Q: What is the target, and where does the binder sit?

A: It is a putative restriction endonuclease domain-containing protein from Bacteroidota, possibly just one domain of it. The site spans helix, strand and loop residues, mixing hydrophobic and charged side chains.

Q: Here is the target: MEKGERKNKKVTEPDVEYGHYSYADYLTWQMEEMVELIKGKVFKKAAAAPSRIHQKISYELAYLLTDNLKNHHCEVYSAPFDVRLPQQSKADKDIFTVVQPDLCVICDREKLDNRGCIGAPDLVVEILSPGNNRLELQHKYELYQESGIKEYWIIHPDEQTLLVYTLVKGKYVPSQLMTSGMVFRSSAVEGVELDLEDFFAKIK

And the starting minibinder, of 74 residues: MKLNFDFEGFDPLEELIAQEILAVLIRRYGGKIDNVDDFVEDFMAEHEDDFESEEQYERIMNKLIRFFREELEQ

Computed backbone of the complex, before any changes:
Amino acid sequence: MEKGERKNKKVTEPDVEYGHYSYADYLTWQMEEMVELIKGKVFKKAAAAPSRIHQKISYELAYLLTDNLKNHHCEVYSAPFDVRLPQQSKADKDIFTVVQPDLCVICDREKLDNRGCIGAPDLVVEILSPGNNRLELQHKYELYQESGIKEYWIIHPDEQTLLVYTLVKGKYVPSQLMTSGMVFRSSAVEGVELDLEDFFAKIK
Amino acid sequence: MKLNFDFEGFDPLEELIAQEILAVLIRRYGGKIDNVDDFVEDFMAEHEDDFESEEQYERIMNKLIRFFREELEQ
């Protein structure tokens, strides 16, 4: 704390206009809101707790995924859980992207450390909420595609739909929009299957 | 109603919004509406704050109206 460190430092909050923060900077921040870094730019998440339905979907899906994968080497995590997406160097100062997906599945355990995930999960889930900014969702789509995340799930709670983007030759290809009465089977994570009628029936 | 839509020429934001509109159409209206323009405009107005500018908002809304006219009115 004494050597070349800043003296009288009292503020550890980002300037949202700065645009070049790293994970090293992120680790110094002390604030009430969760934040994400996307290519050096800060996005603040709403401080309010998720809705009951959002939490219910997250809980039931995490349970289903964990149960589906209990005999596999993949691990399931729910937010808050830091996913660092480095471009080249894994040094904290060289990582400009840190996100907290609602859920993720990681099948390469060498990507896991005490701070979360470093590298692309195999599967990421985002559960829409009123607090989501559509520009943020676009940025995440582009980020997840370029990072090589094999499947990106978008759940719309109010409409009870699932949309899945699958990475095919570096580009996301959307599924049809899925609702109750359909069954989805993941191509990216063997063993993952979601019966949407059964799943959404639990989300009441 | 058609269940698979081709979003060729859409950027990711446009496609994500189109998919959300489609979810509402299917789940709330059974895939049928009386006026495509009003339906898309009403949806977009609920999300007006999610855009970088009024120009982006209007451009995307007009693109979505054209898309859904083509896909739903024939």
């Amino acid at each position: 704390m004494e050597k070349g460190e800043r003296k009288n430092k009292k503020v550890t909050e980002p300037d949202v206009e700065y645009g070049h923060y790293s994970y090293a900077d992120y680790l110094t921040w002390q604030m009430e809101e969760m934040v994400e870094l996307i290519k050096g730019k800060v996005f603040k998440k709403a401080a309010a707790a998720p809705s009951r339905i959002h939490q219910k979907i997250s809980y039931e899906l995490a349970y289903l995924l964990t149960d589906n994968l209990k005999n596999h080497h993949c691990e399931v995590y729910s937010a808050p859980f830091d996913v660092r997406l480095p471009q080249q160097s894994k040094a904290d100062k060289d990582i400009f992207t840190v996100v907290q997906p609602d859920l993720c599945v990681i099948c390469d355990r060498e990507k896991l450390d005490n701070r979360g995930c470093i590298g692309a999960p195999d599967l990421v889930v985002e559960i829409l909420s009123p607090g989501n900014n559509r520009l943020e969702l676009q940025h995440k789509y582009e980020l997840y595609q370029e990072s090589g995340i094999k499947e990106y799930w978008i759940i719309h709670p109010d409409e009870q739909t699932l949309l899945v983007y699958t990475l095919v030759k570096g580009k996301y290809v959307p599924s049809q929009l899925m609702t109750s009465g359909m069954v989805f089977r993941s191509s990216a994570v063997e063993g993952v299957e979601l019966d949407l009628e059964d799943f959404f029936a639990k989300i009441k | 109603m058609k269940l698979n839509f081709d979003f060729e020429g859409f950027d990711p934001l446009e496609e994500l919004i189109a998919q959300e509109i489609l979810a509402v159409l299917i789940r709330r209206y059974g895939g049928k509406i009386d006026n495509v323009d009003d339906f898309v405009e009403d949806f977009m107005a609920e999300h007006e704050d999610d855009f970088e500018s009024e120009e982006q908002y209007e451009r995307i809304m007009n693109k979505l109206i054209r898309f859904f006219r083509e896909e739903l009115e024939q």

How do they meet?

A: All structures and mutation effects here come from computational prediction, not measurement. The binder's first helix supplies most contacts, running from target Tyr141 and Tyr165 to Glu159. Its second helix meets target Arg134.

Q: What do P12I and H47F do in round one?

A: Predicted binding is improved, and this becomes the incumbent, the design that further mutations build on. In the first helix, binder Pro12 touches target Tyr141, while Ile12 also reaches Gln138 and Tyr165. In the second, binder Phe47 rests against target Arg134, as histidine did. Broader hydrophobic contact may help, but neither mutation can be credited alone.

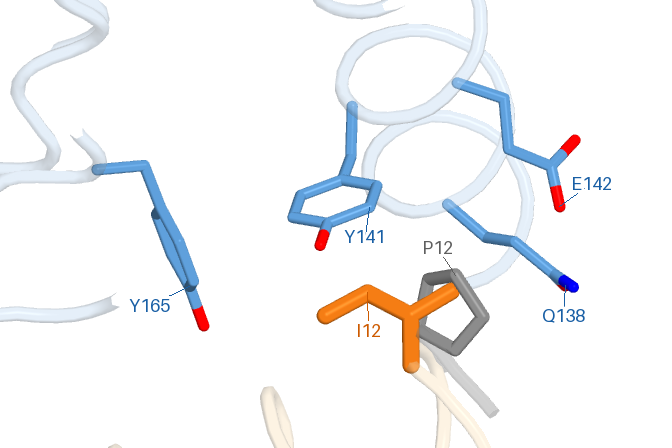
P12I, with the old side chain gray, the new one orange, and target Gln138, Tyr141, Glu142 and Tyr165 blue. The close-ups each come from a single predicted structure, whose polar contacts are dashed; a bond that most other predictions lack is treated as absent in the text.

Q: What about L3Y with A23R?

A: The pair ranks lower and is dropped. Binder loop position 3 only grazes the target either way. In the first helix, Arg23 keeps alanine's contacts with target Glu159 and Thr161 and adds His156 and Leu177, but binder Glu20 loses target His156, and binder Val24 loses target Glu159. The long arginine may crowd its neighbours.

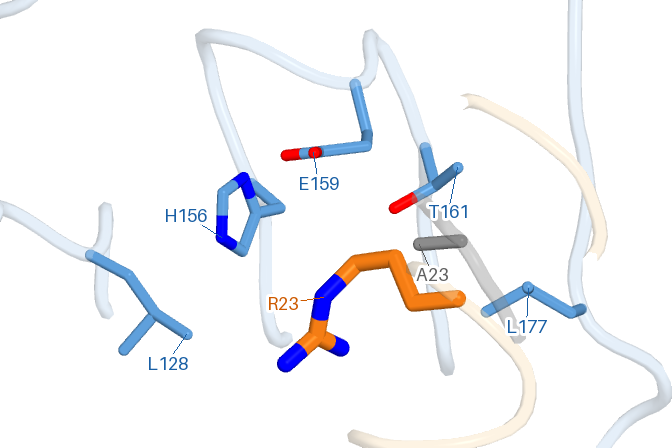
A23R beside target His156, Glu159, Thr161 and Leu177.

Q: And Q19Y?

A: It outperforms the incumbent in silico and is kept. Binder Gln19, in the first helix, lies against target Leu163; tyrosine reaches Pro174 as well. An aromatic ring plausibly suits this hydrophobic patch better than an amide. Binder Arg27 also trades a hydrogen bond to target Gln160 for one to Thr179.

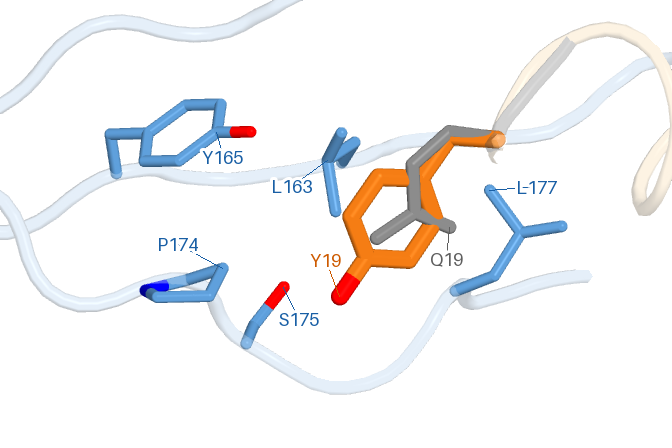
Q19Y with target Leu163, Tyr165, Pro174 and Leu177.

Q: How do E20N and F47Y fare?

A: Computed binding goes down sharply, so both are discarded. Binder Glu20, in the first helix, forms a salt bridge with target Arg134 and touches Leu128 and His156. The shorter, neutral asparagine hardly reaches them. Binder Tyr47 still meets target Arg134. The lost contacts are a plausible cause, though the added hydroxyl could also matter.

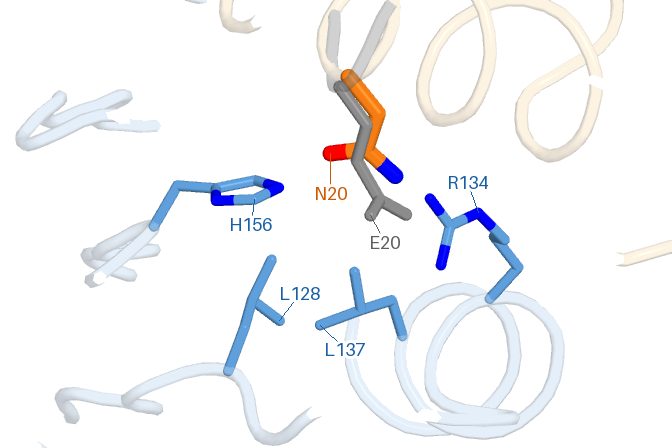
E20N among target Leu128, Arg134, Leu137 and His156.

Q: What happens with K2S and D37E?

A: Predicted binding is essentially unchanged, and the incumbent stays. Binder positions 2, in a loop, and 37, in the second helix, have no lasting target contact before or after.

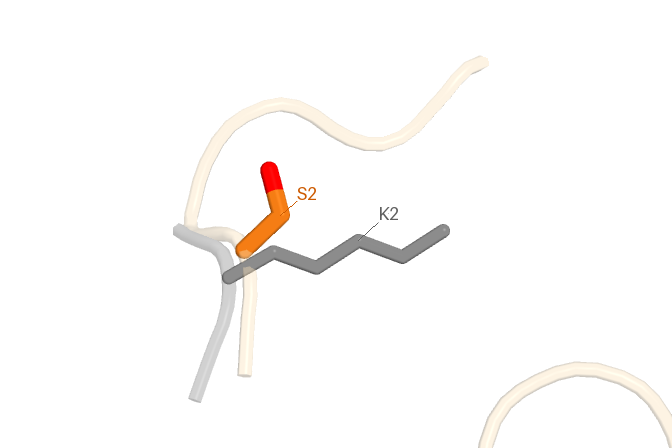
K2S, with no target residue near enough to draw.

Q: And D37E alone?

A: It ranks about level and is not adopted. The side chain lengthens but keeps its charge and stays off the interface.

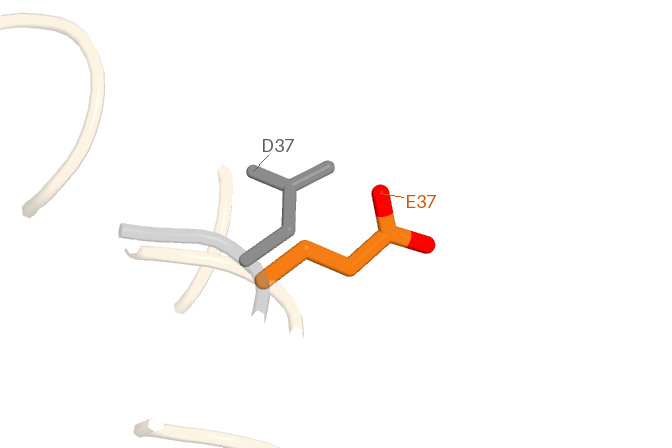
D37E, with no target residue in drawing range.

Q: Round seven is I12L. What follows?

A: The modelled interface deteriorates greatly, so binder Ile12 stays. Leucine still touches target Gln138 and Tyr141 but exchanges Tyr165 for Glu142. Among other shifts, binder Leu16 loses target Leu137, and binder Asp50 loses its hydrogen bond to the backbone of target Arg134. These isomers differ in branching, which suggests that shape matters here beyond hydrophobicity.

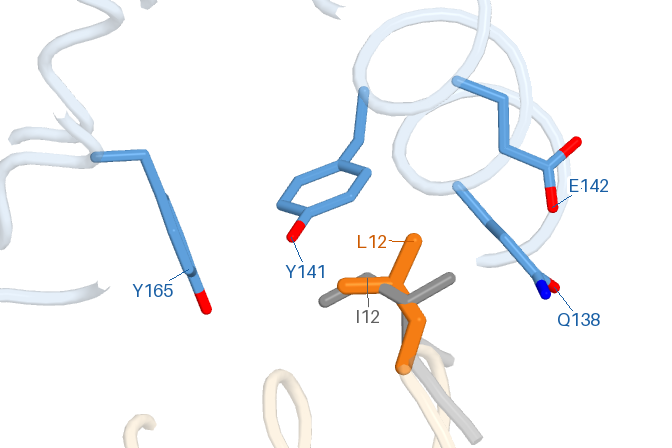
I12L beside target Gln138, Tyr141, Glu142 and Tyr165.

Q: What of F5V with E20S?

A: Computed binding holds roughly steady, and neither is kept. Binder loop position 5 has no stable target contact with either residue. Binder Ser20 gives up the salt bridge to target Arg134 but hydrogen-bonds to His156. That bond may compensate, or F5V may offset a loss.

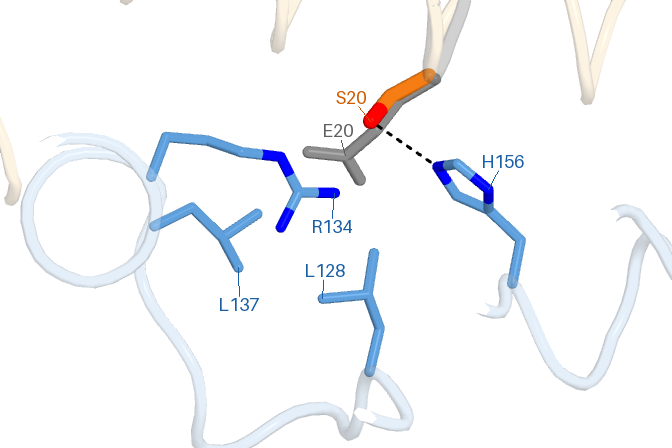
E20S with target Leu128, Arg134, Leu137 and His156.

Q: And E15D with E52K?

A: This design ranks far lower and is set aside. In the incumbent, binder Glu15 in the first helix hydrogen-bonds to target Tyr165, and binder Glu52 in a loop brushes target Leu135. The mutant cannot be placed reliably, so its contacts are unknown. Aspartate may be too short for that bond, or the charge reversal may be unfavorable.

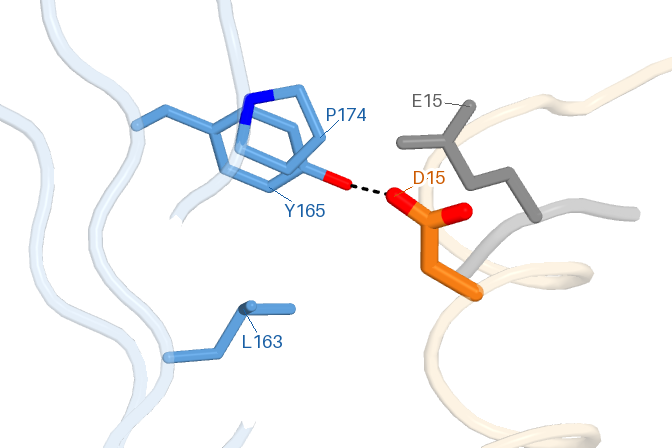
E15D near target Leu163, Tyr165 and Pro174.

Q: How about L16Y and V24L?

A: Predicted binding is greatly reduced, and the incumbent stands. Along the binder's first helix, Leu16 nestles against target Leu137 and Tyr165, and Val24 against target Glu159. The mutant's position on the target is uncertain. Both replacements are larger, so crowding at either spot is possible.

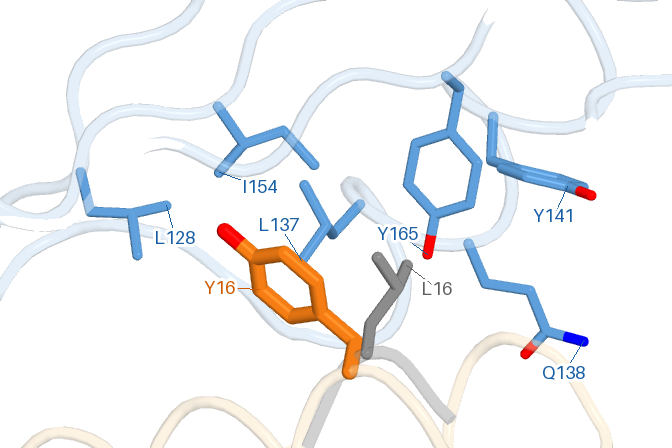
L16Y among target Leu137, Tyr141, Ile154 and Tyr165.

Q: What does D11S do?

A: It performs about equally in silico and is not retained. Neither side chain at this binder loop position engages the target steadily. Binder Arg27 loses its hydrogen bond to target Thr179, apparently at little cost.

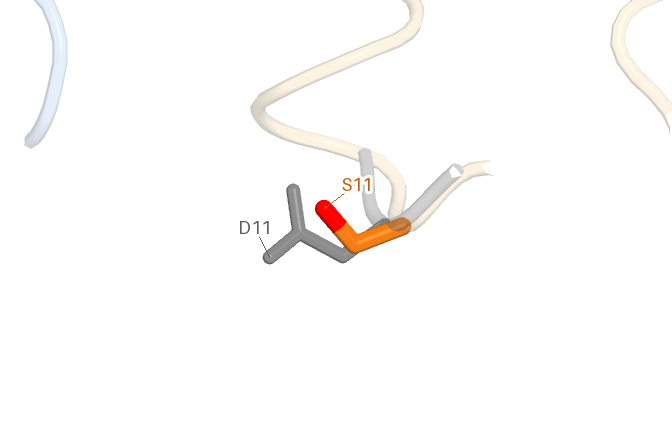
D11S, with no target residue close enough to show.

Q: Round twelve combines K2S and F5V. How does it go?

A: The modelled interface improves, making this the new incumbent. Both binder loop positions remain without steady target contact. Elsewhere, binder Leu3 and Tyr19 gain contact with target Leu177 and binder Arg27 settles against target Thr179, while binder Ala23 loses target Thr161. The effect may be indirect, through a repositioned loop. The contacts do not explain why each mutation's earlier pairing made no difference.

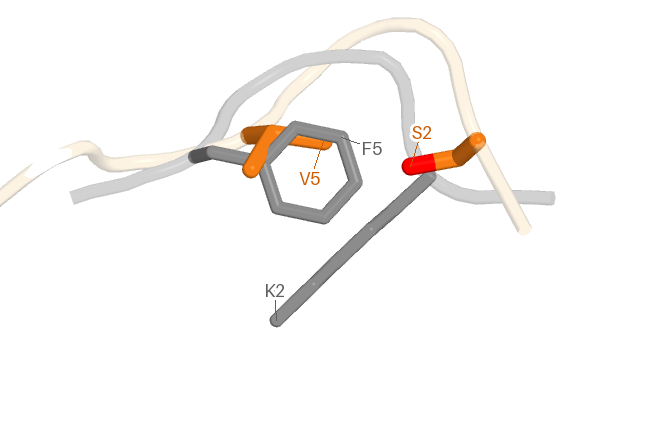
K2S and F5V, with no target residue within drawing distance.

Q: What about E15Q with E52M?

A: Computed binding goes down, and both are dropped. Binder Gln15 preserves the hydrogen bond to target Tyr165, while binder Met52 only skims target Leu135, where glutamate made firmer contact. Each mutation also removes a negative charge. Either the looser contact or the altered charge could be responsible.

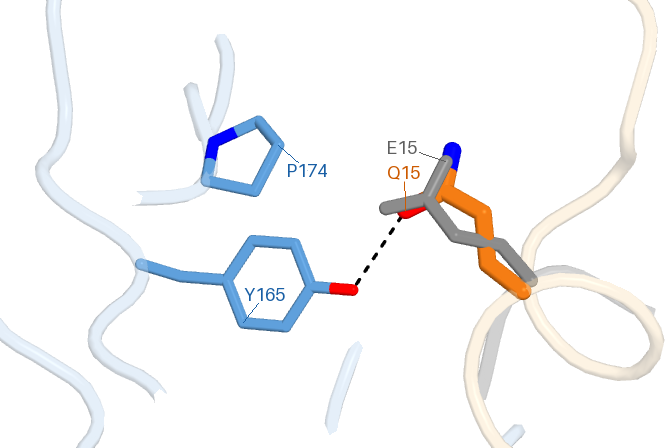
E15Q beside target Tyr165 and Pro174.

Q: And E20S with F67T?

A: The pair underperforms badly in silico, leaving the incumbent in place. Binder Ser20 again hydrogen-bonds to target His156, replacing glutamate's salt bridge to Arg134 and contact with Leu128. Binder position 67, in the third helix, has no persistent target contact either way. This round alone cannot divide the blame.

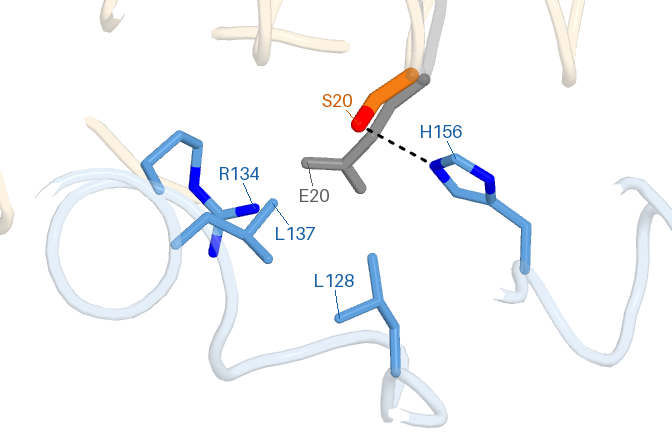
E20S near target Leu128, Arg134, Leu137 and His156.

Q: What happens with I65V and E73G?

A: Predicted binding is about unchanged, so neither carries forward. Both lie in the binder's third helix, and neither old nor new side chains hold on to the target.

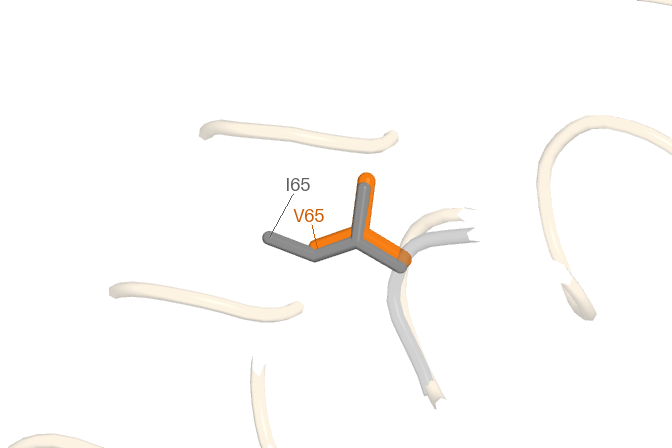
I65V, with no target residue near enough to appear.

Q: And F67T by itself?

A: It ranks lower and is rejected. Position 67 stays off the interface, yet binder Leu3, Arg27 and Asp50 lose packing against target Leu177, Thr179 and Asn133, respectively. Phenylalanine may support the binder's fold in a way that small, polar threonine cannot. The drop is larger with E20S added, suggesting that serine has its own cost in that setting.

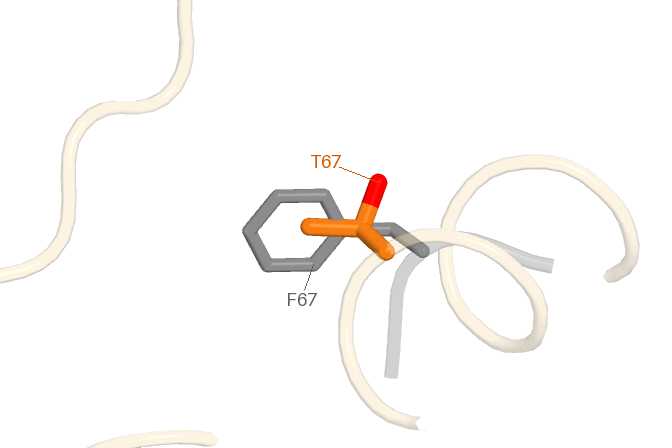
F67T, with no target residue close enough to draw.

Q: Which design is best overall?

A: The incumbent from round twelve, carrying K2S, F5V, P12I, Q19Y and H47F. It ranks far higher than the start, and its interface is predicted with confidence.

Its sequence is: MSLNVDFEGFDILEELIAYEILAVLIRRYGGKIDNVDDFVEDFMAEFEDDFESEEQYERIMNKLIRFFREELEQ

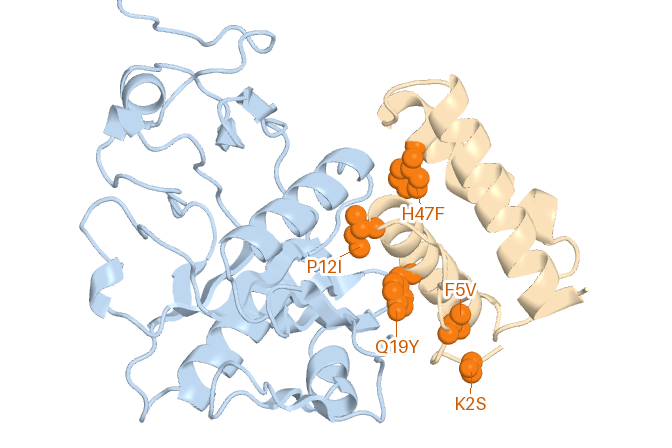
The final complex, with the target pale blue, the binder pale orange, and side chains that differ from the start as orange spheres.

Q: So what does this target want from a binder?

A: The predictions favor a first helix with well-fitted hydrophobic side chains: isoleucine at 12 against target Tyr141 and Tyr165, leucine at 16 against target Leu137, and tyrosine at 19 over target Leu163, Pro174 and Leu177. Polar contacts surround them: glutamate at 15 for target Tyr165, glutamate at 20 for target Arg134, and arginines at 27 and 28 for target Glu159, though those arginines are never varied. Binder Phe47 and Asp50 also meet target Arg134, while binder Phe67 and the Ser2 and Val5 pairing seem to help indirectly.

The predictions disfavor leucine at binder position 12 and threonine at 67. With less certainty, because the mutations come in pairs, they also discourage extra bulk at 16, 23 or 24, shorter side chains at 15 or 20 (although serine at 20 is tolerated alongside F5V), and removing the negative charges at 15 and 52.